Changes to a nanobody against a Pseudomonadota toxin

The target is a toxin from Pseudomonadota; the sequence shown may be only one domain of it.

Target sequence: MSSFKLTVAAEEDLIRIYTEGVIAFGPEQASRYHQMLFQAFGFLADNPRAATVRPELTKDIRIHPTGTHIVLYTVRKQDILILRIRHQHEDWLDHD

Starting nanobody, numbered straight along the chain: EVQLVESGGGLVQAGGSLRLSCVASGISIKNSLLAWYRQPPGNERDWVATIYRGDPDYADSVKGRFTVSRDNAKNTLYLQMNSLEPEDTATYYCWDDKKDIWGQGTLVTVSS

In silico complex, binder last:
């Protein structure tokens, strides 16, 4: 049976996505989106190498778009590890 | 230019220790999710460890033997490897999530 785990960073990403979703769309829509993300994690756990959107997989960090976000993950022997969940094409800046 | 540079690899006897460094330039590693991967000869890269802020996580095969840490002031990620086994032989790579970049790798060879 395939499973997934999340990094602390990915958990924080989920909390932020949910909170922003509640503000923008209300708790029911935010909850459905949250459930969709978890369904995507389950799909990736069952099909860790099946969906390739672009050749970024050559670096052993895999990218899967879902909704308006992308899921970054890595494949491990017994599961997958969800590293981050980013808004599509989000540019990360270091703003100390 | 954004760059990660690994160092500290070498030849070591089984049971020995090594400390790897990954120095970042052109980007601050503060608040990054940082990772170590390794690529055994003829195999794909395998996840070894992550660290986010002060929260490390490890592959089962290295837990208790390896310690990941970071020094934000030196912009450096470390991997302390103890009780090394021949199965730890690999090229070790660091990765930073902010720019999705890898270092060039440093080779660790553990002889029996």
């Amino acid at each position: 049976m395939s499973s997934f785990k999340l990094t602390v960073a990915a958990e924080e990403d989920l909390i932020r996505i949910y909170t922003e979703g509640v503000i923008a769309f209300g708790p029911e829509q935010a909850s459905r989106y949250h459930q969709m993300l978890f369904q995507a994690f389950g799909f990736l756990a069952d099909n860790p190498r099946a969906a390739t959107v672009r050749p970024e997989l050559t670096k052993d960090i895999r990218i899967h778009p879902t909704g308006t976000h992308i899921v970054l993950y890595t494949v491990r022997k017994q599961d997958i590890l969800i590293l981050r969940i980013r808004h599509q094409h989000e540019d990360w800046l270091d703003h100390d | 230019e954004v760059q990660l540079v690994e160092s500290g690899g070498g030849l070591v006897q089984a049971g020995g220790s090594l400390r790897l460094s990954c120095v970042a330039s052109g980007i601050s590693i503060k608040n990054s999710l940082l990772a170590w991967y390794r690529q055994p000869p003829g195999n794909e890269r395998d996840w070894v460890a992550t660290i986010y802020r002060g929260d490390p996580d490890y592959a089962d095969s290295v837990k208790g033997r390896f310690t990941v840490s970071r020094d934000n002031a030196k912009n450096t990620l470390y991997l302390q490897m103890n009780s090394l086994e021949p199965e730890d032989t690999a090229t070790y790579y660091c990765w930073d999530d902010k720019k999705d970049i890898w270092g060039q790798g440093t080779l660790v060879t553990v002889s029996s």

Every structure and every binding outcome described here was computed, and none was measured in a laboratory.

Step 1. The changes were L33I, in the binder's CDR1, and T50D, in its CDR2. The pair was far inferior to the starting nanobody by the predicted score, so the start remained the working design. There, L33 lay against L83 and R84 of the target, while T50 only grazed L83. With both changes in place, the model could not settle on a trustworthy placement. An acid beside the nonpolar L83 may be unwelcome, but the two changes came together and neither can be blamed alone.

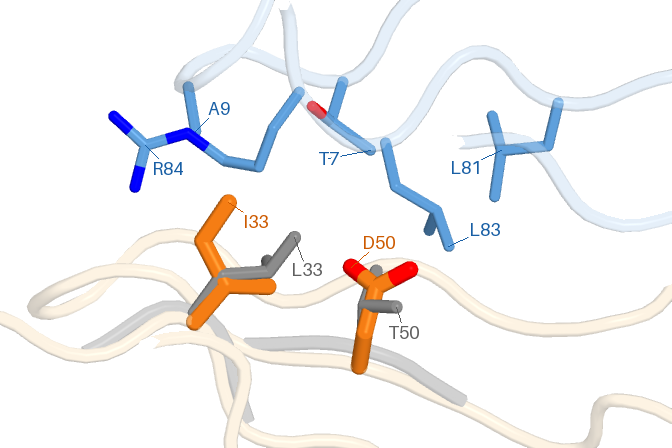
L33I/T50D, laid onto the earlier design's pose, near target residues T7, A9, L81, L83 and R84; old side chains are gray, new ones orange and target residues blue. Each close-up shows one of several predicted models, with close polar atoms joined by dashes; the discussion ignores those that don't recur across predictions.

Step 2. The change was T50R, in CDR2. By the score it was far inferior, and the working design stayed as it was. Threonine at this position is small and made only slight contact with the target's L83. Arginine is much longer and carries a positive charge, and no dependable pose came out of the modelling. A plausible reason is that a charged side chain fits poorly next to a nonpolar leucine. This would suit the aspartate of step 1 as well.

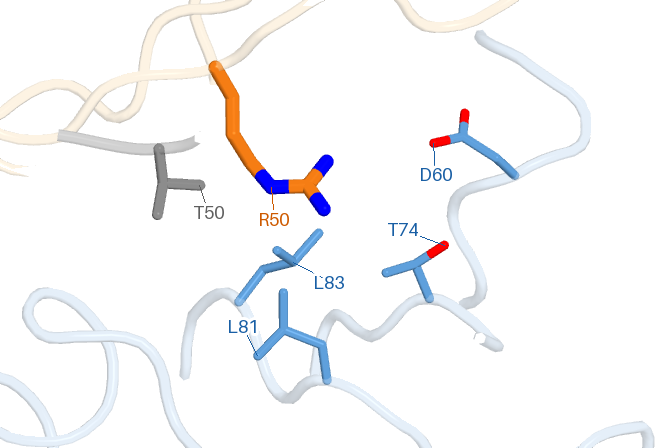
T50R, with target residues D60, T74, L81 and L83.

Step 3. The change was L33Y, in CDR1. This variant was predicted to be far inferior and was not carried forward. L33 offered the target a purely nonpolar side chain, resting on L83 and R84. Tyrosine brings an aromatic ring with a polar hydroxyl, and the model found no reliable arrangement for it. The hydroxyl may be poorly placed near L83, though without a dependable pose this remains a guess.

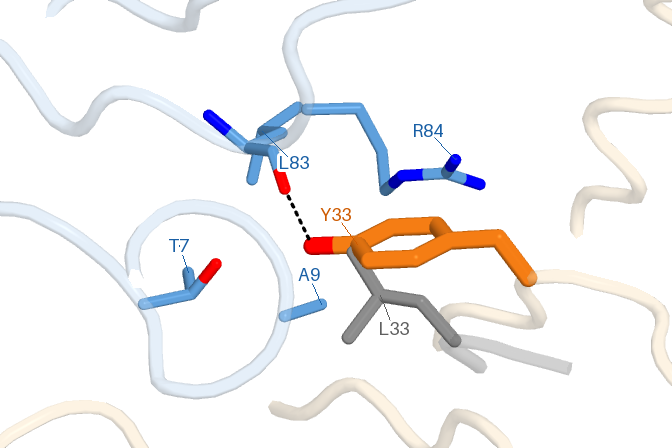
L33Y, with target residues T7, A9, L83 and R84.

Step 4. The changes were L33A, in CDR1, and D57E, in CDR2. Together they scored far inferior in the predictions, leaving the working design unchanged. L33 had covered part of L83 and R84, whereas D57 had only light contact with the target's R76. Neither new side chain could be placed with confidence. Alanine has much less nonpolar surface than leucine, which may have weakened the cover over L83. D57E keeps the negative charge and adds length, but its share in the result is unknown.

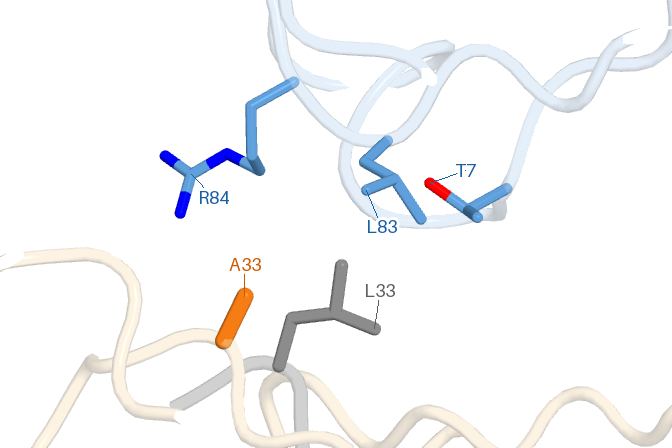
L33A, with target residues T7, L83 and R84.

Step 5. The change was D55E, in CDR2. The predicted score was about level with that of the working design, which was kept. D55 had rested against V8, in a helix of the target, and the longer glutamate did the same. Elsewhere, the binder's K98 formed a salt bridge with the target's D96, and W102 came to lie on D60. The swap preserves the acid, which may be why so little changed. The extra contacts brought no visible gain.

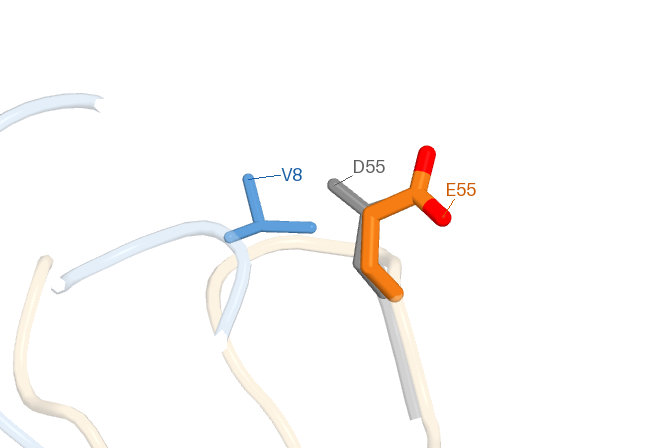
D55E, with target residue V8.

Step 6. The change was K98Y, in CDR3. It came out roughly equal by the predicted score, and the working design was retained. K98 had only brushed R86 and W92 of the target. Y98 did more on paper: its ring lay against W92, and its side chain hydrogen-bonded to that residue's backbone. Aromatic rings commonly pair well, so the contact is reasonable chemistry. The contacts do not explain why it failed to improve the score.

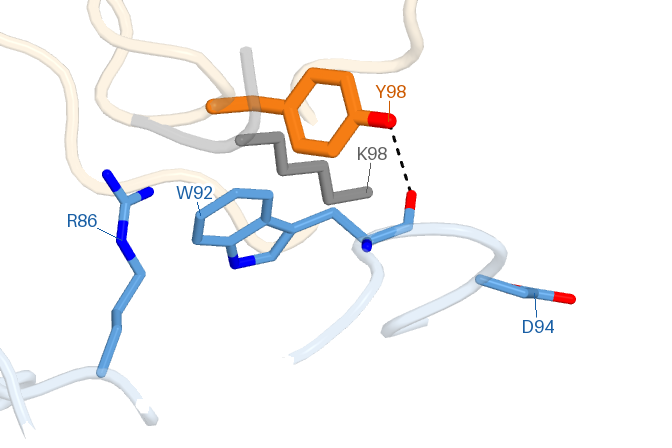
K98Y, with target residues R86, W92 and D94.

Step 7. The change was Y52V, in CDR2. It was far inferior by the score, so the working design did not move. Y52 had been a busy residue, lying across V8, A9 and E12 on the target's helix and hydrogen-bonding to E12. Valine has neither an aromatic ring nor a polar group, and the model reached no confident placement. The likely cost is the broad surface of the ring, the hydrogen bond, or both.

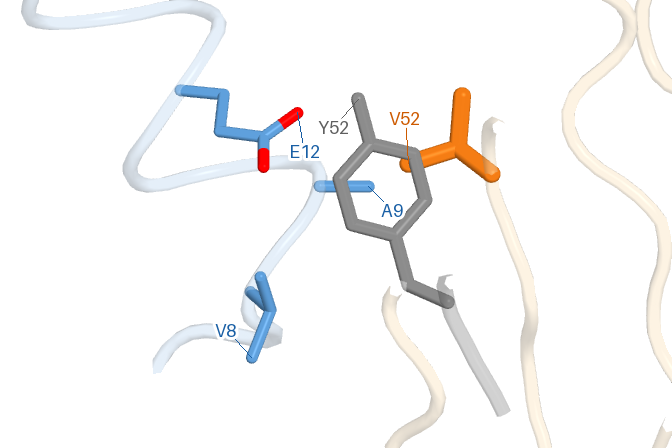
Y52V, with target residues V8, A9 and E12.

Step 8. The changes were K30H and L33V, both in CDR1. The combination was predicted to be far inferior and was set aside. K30 had no steady contact with the target, while L33 rested on L83 and R84. After the changes, neither position could be modelled with confidence. Valine is shorter than leucine and may cover L83 less fully. The histidine came along with it, however, so its own effect cannot be read from this step.

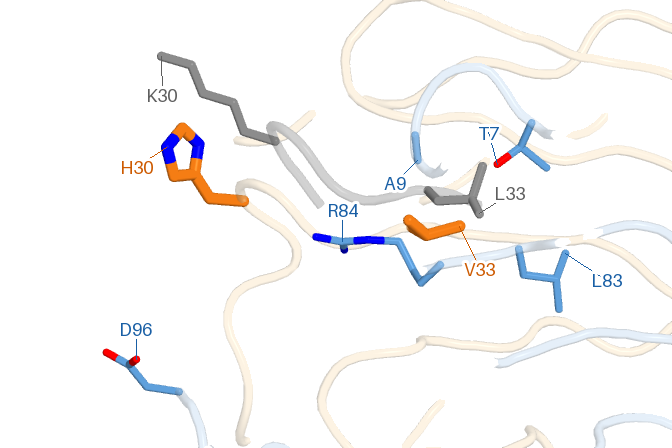
K30H/L33V, with target residues T7, A9, L83, R84 and D96.

Step 9. The change was L33I, in CDR1, this time without a companion. By the predicted score it was far inferior, and the working design stood. Isoleucine is as nonpolar as leucine and the same size, differing only in where it branches. Even so, the contact with L83 and R84 could no longer be modelled reliably. Side-chain shape may therefore matter here as well as greasiness. The result also shows that L33I was enough by itself to spoil the prediction in step 1, whatever T50D added.

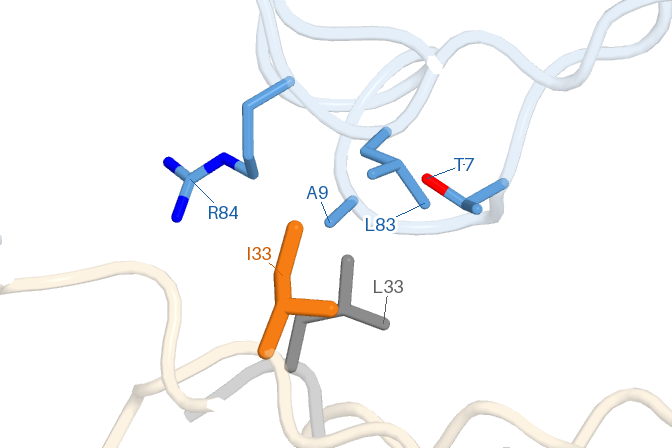
L33I, with target residues T7, A9, L83 and R84.

Step 10. The change was Y52H, in CDR2. It was inferior by the score, though by less than Y52V had been, and the working design was kept. Histidine has a ring and can form hydrogen bonds, but it is smaller and more polar than tyrosine. No firm pose emerged, so it is unclear what became of the contacts with V8, A9 and E12. The smaller ring may simply cover less of the helix.

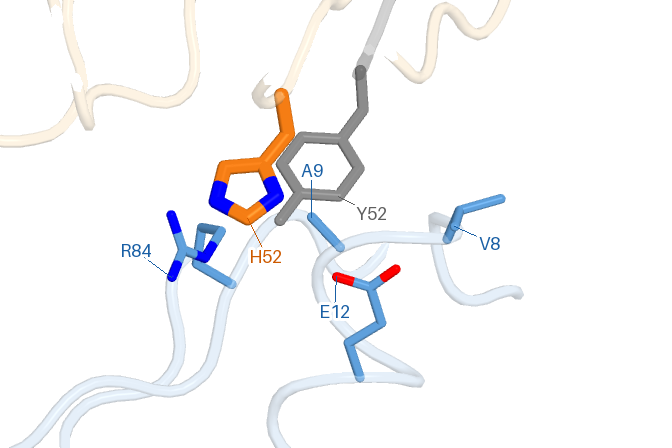
Y52H, with target residues V8, A9, E12 and R84.

Step 11. The change was K30S, in CDR1. Its predicted score was practically the same, so the working design remained in place. Neither the lysine nor the serine had a steady partner on the target. The binder's D100, in CDR3, came to rest against the target's L57, but that was not reflected in the score. A residue without a partner can plausibly be shortened and stripped of its charge at little cost.

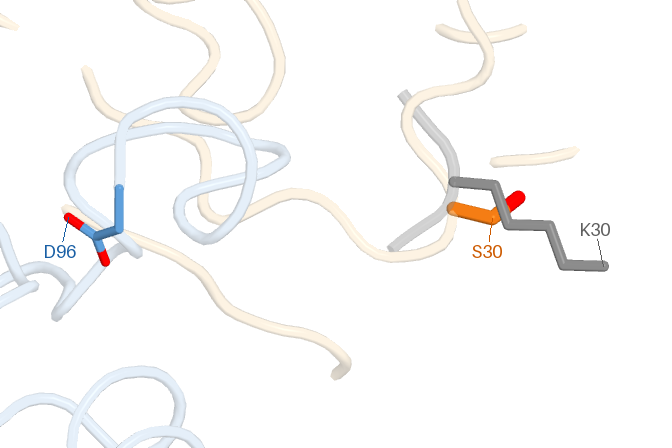
K30S, with target residue D96.

Step 12. The change was D97S, in CDR3. The predictions ranked it far inferior, and it was not adopted. D97 had formed salt bridges with two target arginines, R84 and R86, and its backbone had hydrogen-bonded to R86. Serine is polar but uncharged, so it cannot form those salt bridges, and the modelled pose was no longer dependable. Loss of the negative charge facing two positive ones is the most likely reason.

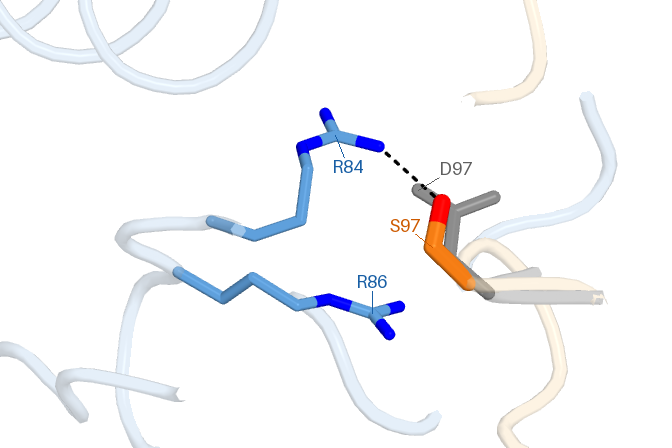
D97S, with target residues R84 and R86.

Step 13. The changes were D55F, in CDR2, and D97E, in CDR3. The pair was superior by the predicted score and became the working design. F55 still lay against V8, and E97 kept the salt bridges with R84 and R86, although the backbone hydrogen bond to R86 was gone. The whole pose shifted. D57 now rested on T7 and its side chain hydrogen-bonded to the backbone of V8, while W102 reached D60. In exchange, Y52 gave up its contacts with E12, and W95 came away from L83. Glutamate's retained charge probably helped preserve the arginine pairing, but the gain belongs to the pair and cannot be divided.

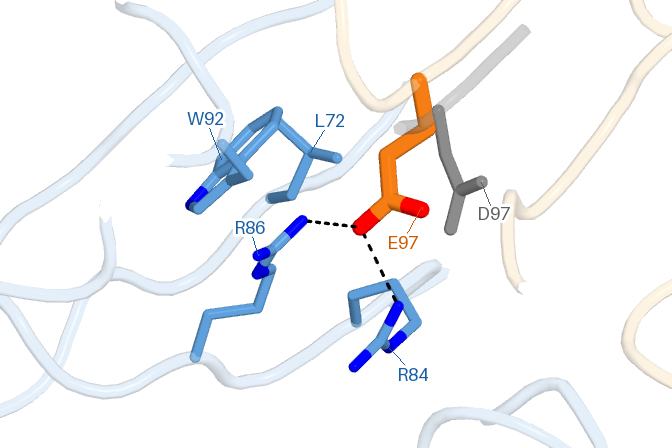
D97E, with target residues L72, R84, R86 and W92.

Step 14. The changes were Y52N, in CDR2, and K99Q, in CDR3. Together they were inferior by the score, and the working design of step 13 was kept. In that design Y52 lay on A9 and R84 of the target. N52 held on to A9 only, and E97 no longer rested against R84. Q99 also lost the faint contact that K99 had made with W92 and D94. Asparagine lacks the tyrosine's ring, which may account for the thinner cover, but K99Q could have contributed too.

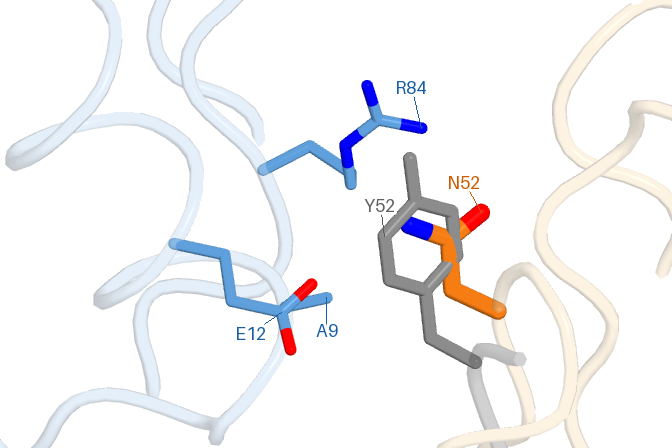
Y52N, with target residues A9, E12 and R84.

Step 15. The change was L33F, in CDR1. It was superior by the predicted score and was carried forward as the working design. Since the shift in step 13, L33 had touched only R84. F33 reached A9, L83 and R84 together. Phenylalanine offers a broad nonpolar ring without tyrosine's hydroxyl, which may be why it suited this patch. The comparison with L33Y is not a clean one, because tyrosine was tried before the pose shifted.

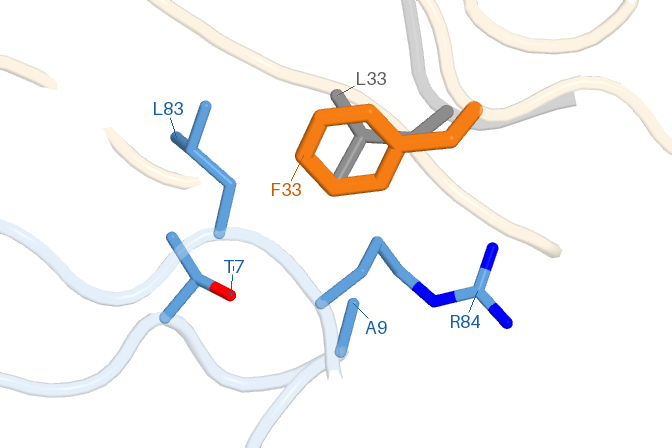
L33F, with target residues T7, A9, L83 and R84.

Step 16. The change was F55S, in CDR2. The predicted score was about level, and the working design kept its phenylalanine. F55 had rested on V8; S55 instead hydrogen-bonded to E12, a neighbor on the same helix. One modest contact may have made up for the other. The result suggests that the aromatic ring at position 55 was not essential, at least in this version of the binder.

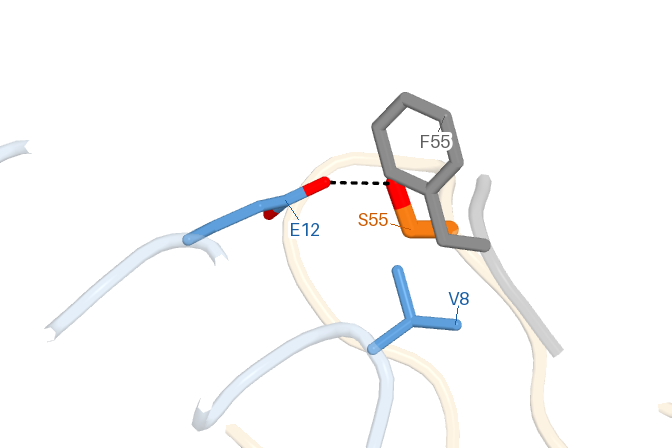
F55S, with target residues V8 and E12.

Step 17. The change was W95L, in CDR3. This was far inferior by the score, and the working design was unchanged. W95 had lain against I61, in a loop of the target. Leucine is also nonpolar but much smaller, and the model could not place it with confidence. The loss of the large aromatic surface is the probable reason, since both side chains are greasy.

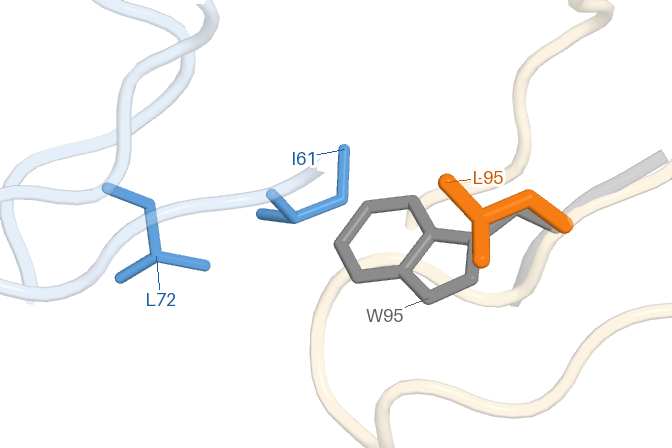
W95L, laid onto the earlier design's pose, with target residues I61 and L72.

Step 18. The change was K30N, in CDR1. It scored about the same in the predictions, so the working design was retained. K30 had only skimmed the target's H95, and N30 had no steady contact at all. The binder's Y37 gained a contact with D60, without visible benefit. As with serine in step 11, a near-idle lysine was apparently replaced at little cost.

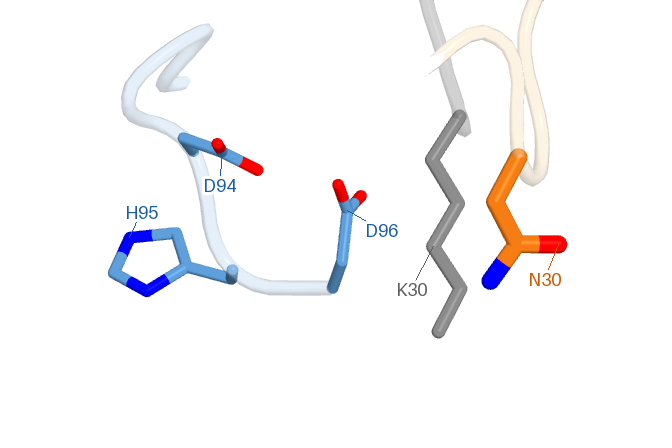
K30N, with target residues D94, H95 and D96.

Step 19. The change was D100M, in CDR3. It was superior by the predicted score and became the working design. D100 had found no steady partner on the target. M100 lay against T58 and W92. Methionine is long, flexible and nonpolar, so it probably suits the tryptophan's surface better than a charged aspartate did.

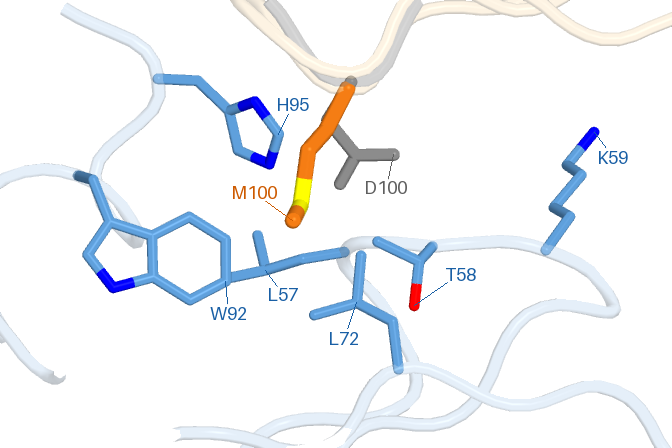
D100M, with target residues L57, T58, K59, L72, W92 and H95.

The last working design was the best of all. It carries L33F, D55F, D97E and D100M, and by the predicted score it was far superior to the starting nanobody, with a confidently modelled interface.

Final design: EVQLVESGGGLVQAGGSLRLSCVASGISIKNSFLAWYRQPPGNERDWVATIYRGFPDYADSVKGRFTVSRDNAKNTLYLQMNSLEPEDTATYYCWDEKKMIWGQGTLVTVSS

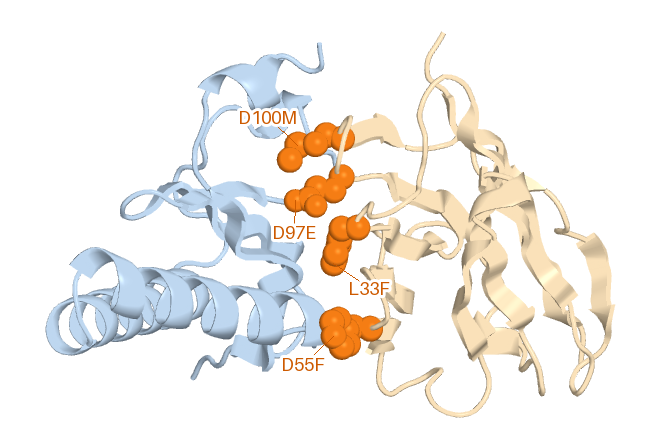
The whole final complex, with the target in pale blue, the binder in pale orange and the side chains that differ from the start as orange spheres.

What this target wants from a binder, as far as the predictions go, is an acid for its arginines and well-shaped nonpolar or aromatic surface around them. At position 97 they favor a negative charge facing R84 and R86. Aspartate and glutamate both formed those salt bridges, while uncharged serine fared far worse. Whether glutamate is the better acid remains open, because it arrived together with D55F.

Position 33 was the most exacting. Phenylalanine, covering A9, L83 and R84, is favored over leucine in the later pose. Isoleucine and tyrosine did badly in the earlier one, as did alanine and valine, each with a companion change. At position 52 the predictions favor keeping tyrosine against the helix around A9: valine and histidine were worse, and so was asparagine alongside K99Q. At position 95 they favor tryptophan against I61, with leucine the only alternative tried. At position 100 a long nonpolar side chain that can reach W92 and T58 looks better than an acid.

At position 50, arginine is best avoided and aspartate is suspect, though the latter was tried only with L33I. Other places are forgiving. Position 55 accepted glutamate in the first pose, and serine matched phenylalanine in the later one. Position 30 took serine or asparagine, and position 98 took tyrosine, with little effect, so extra contacts there are no promise of a gain.

Several framework residues also support the final model: Y37 on I61 and T74, E44 paired with R49, R45 paired with D60, W47 on L81 and W102 on I61. None of these was varied, so the predictions give reason to keep them but do not show what could replace them.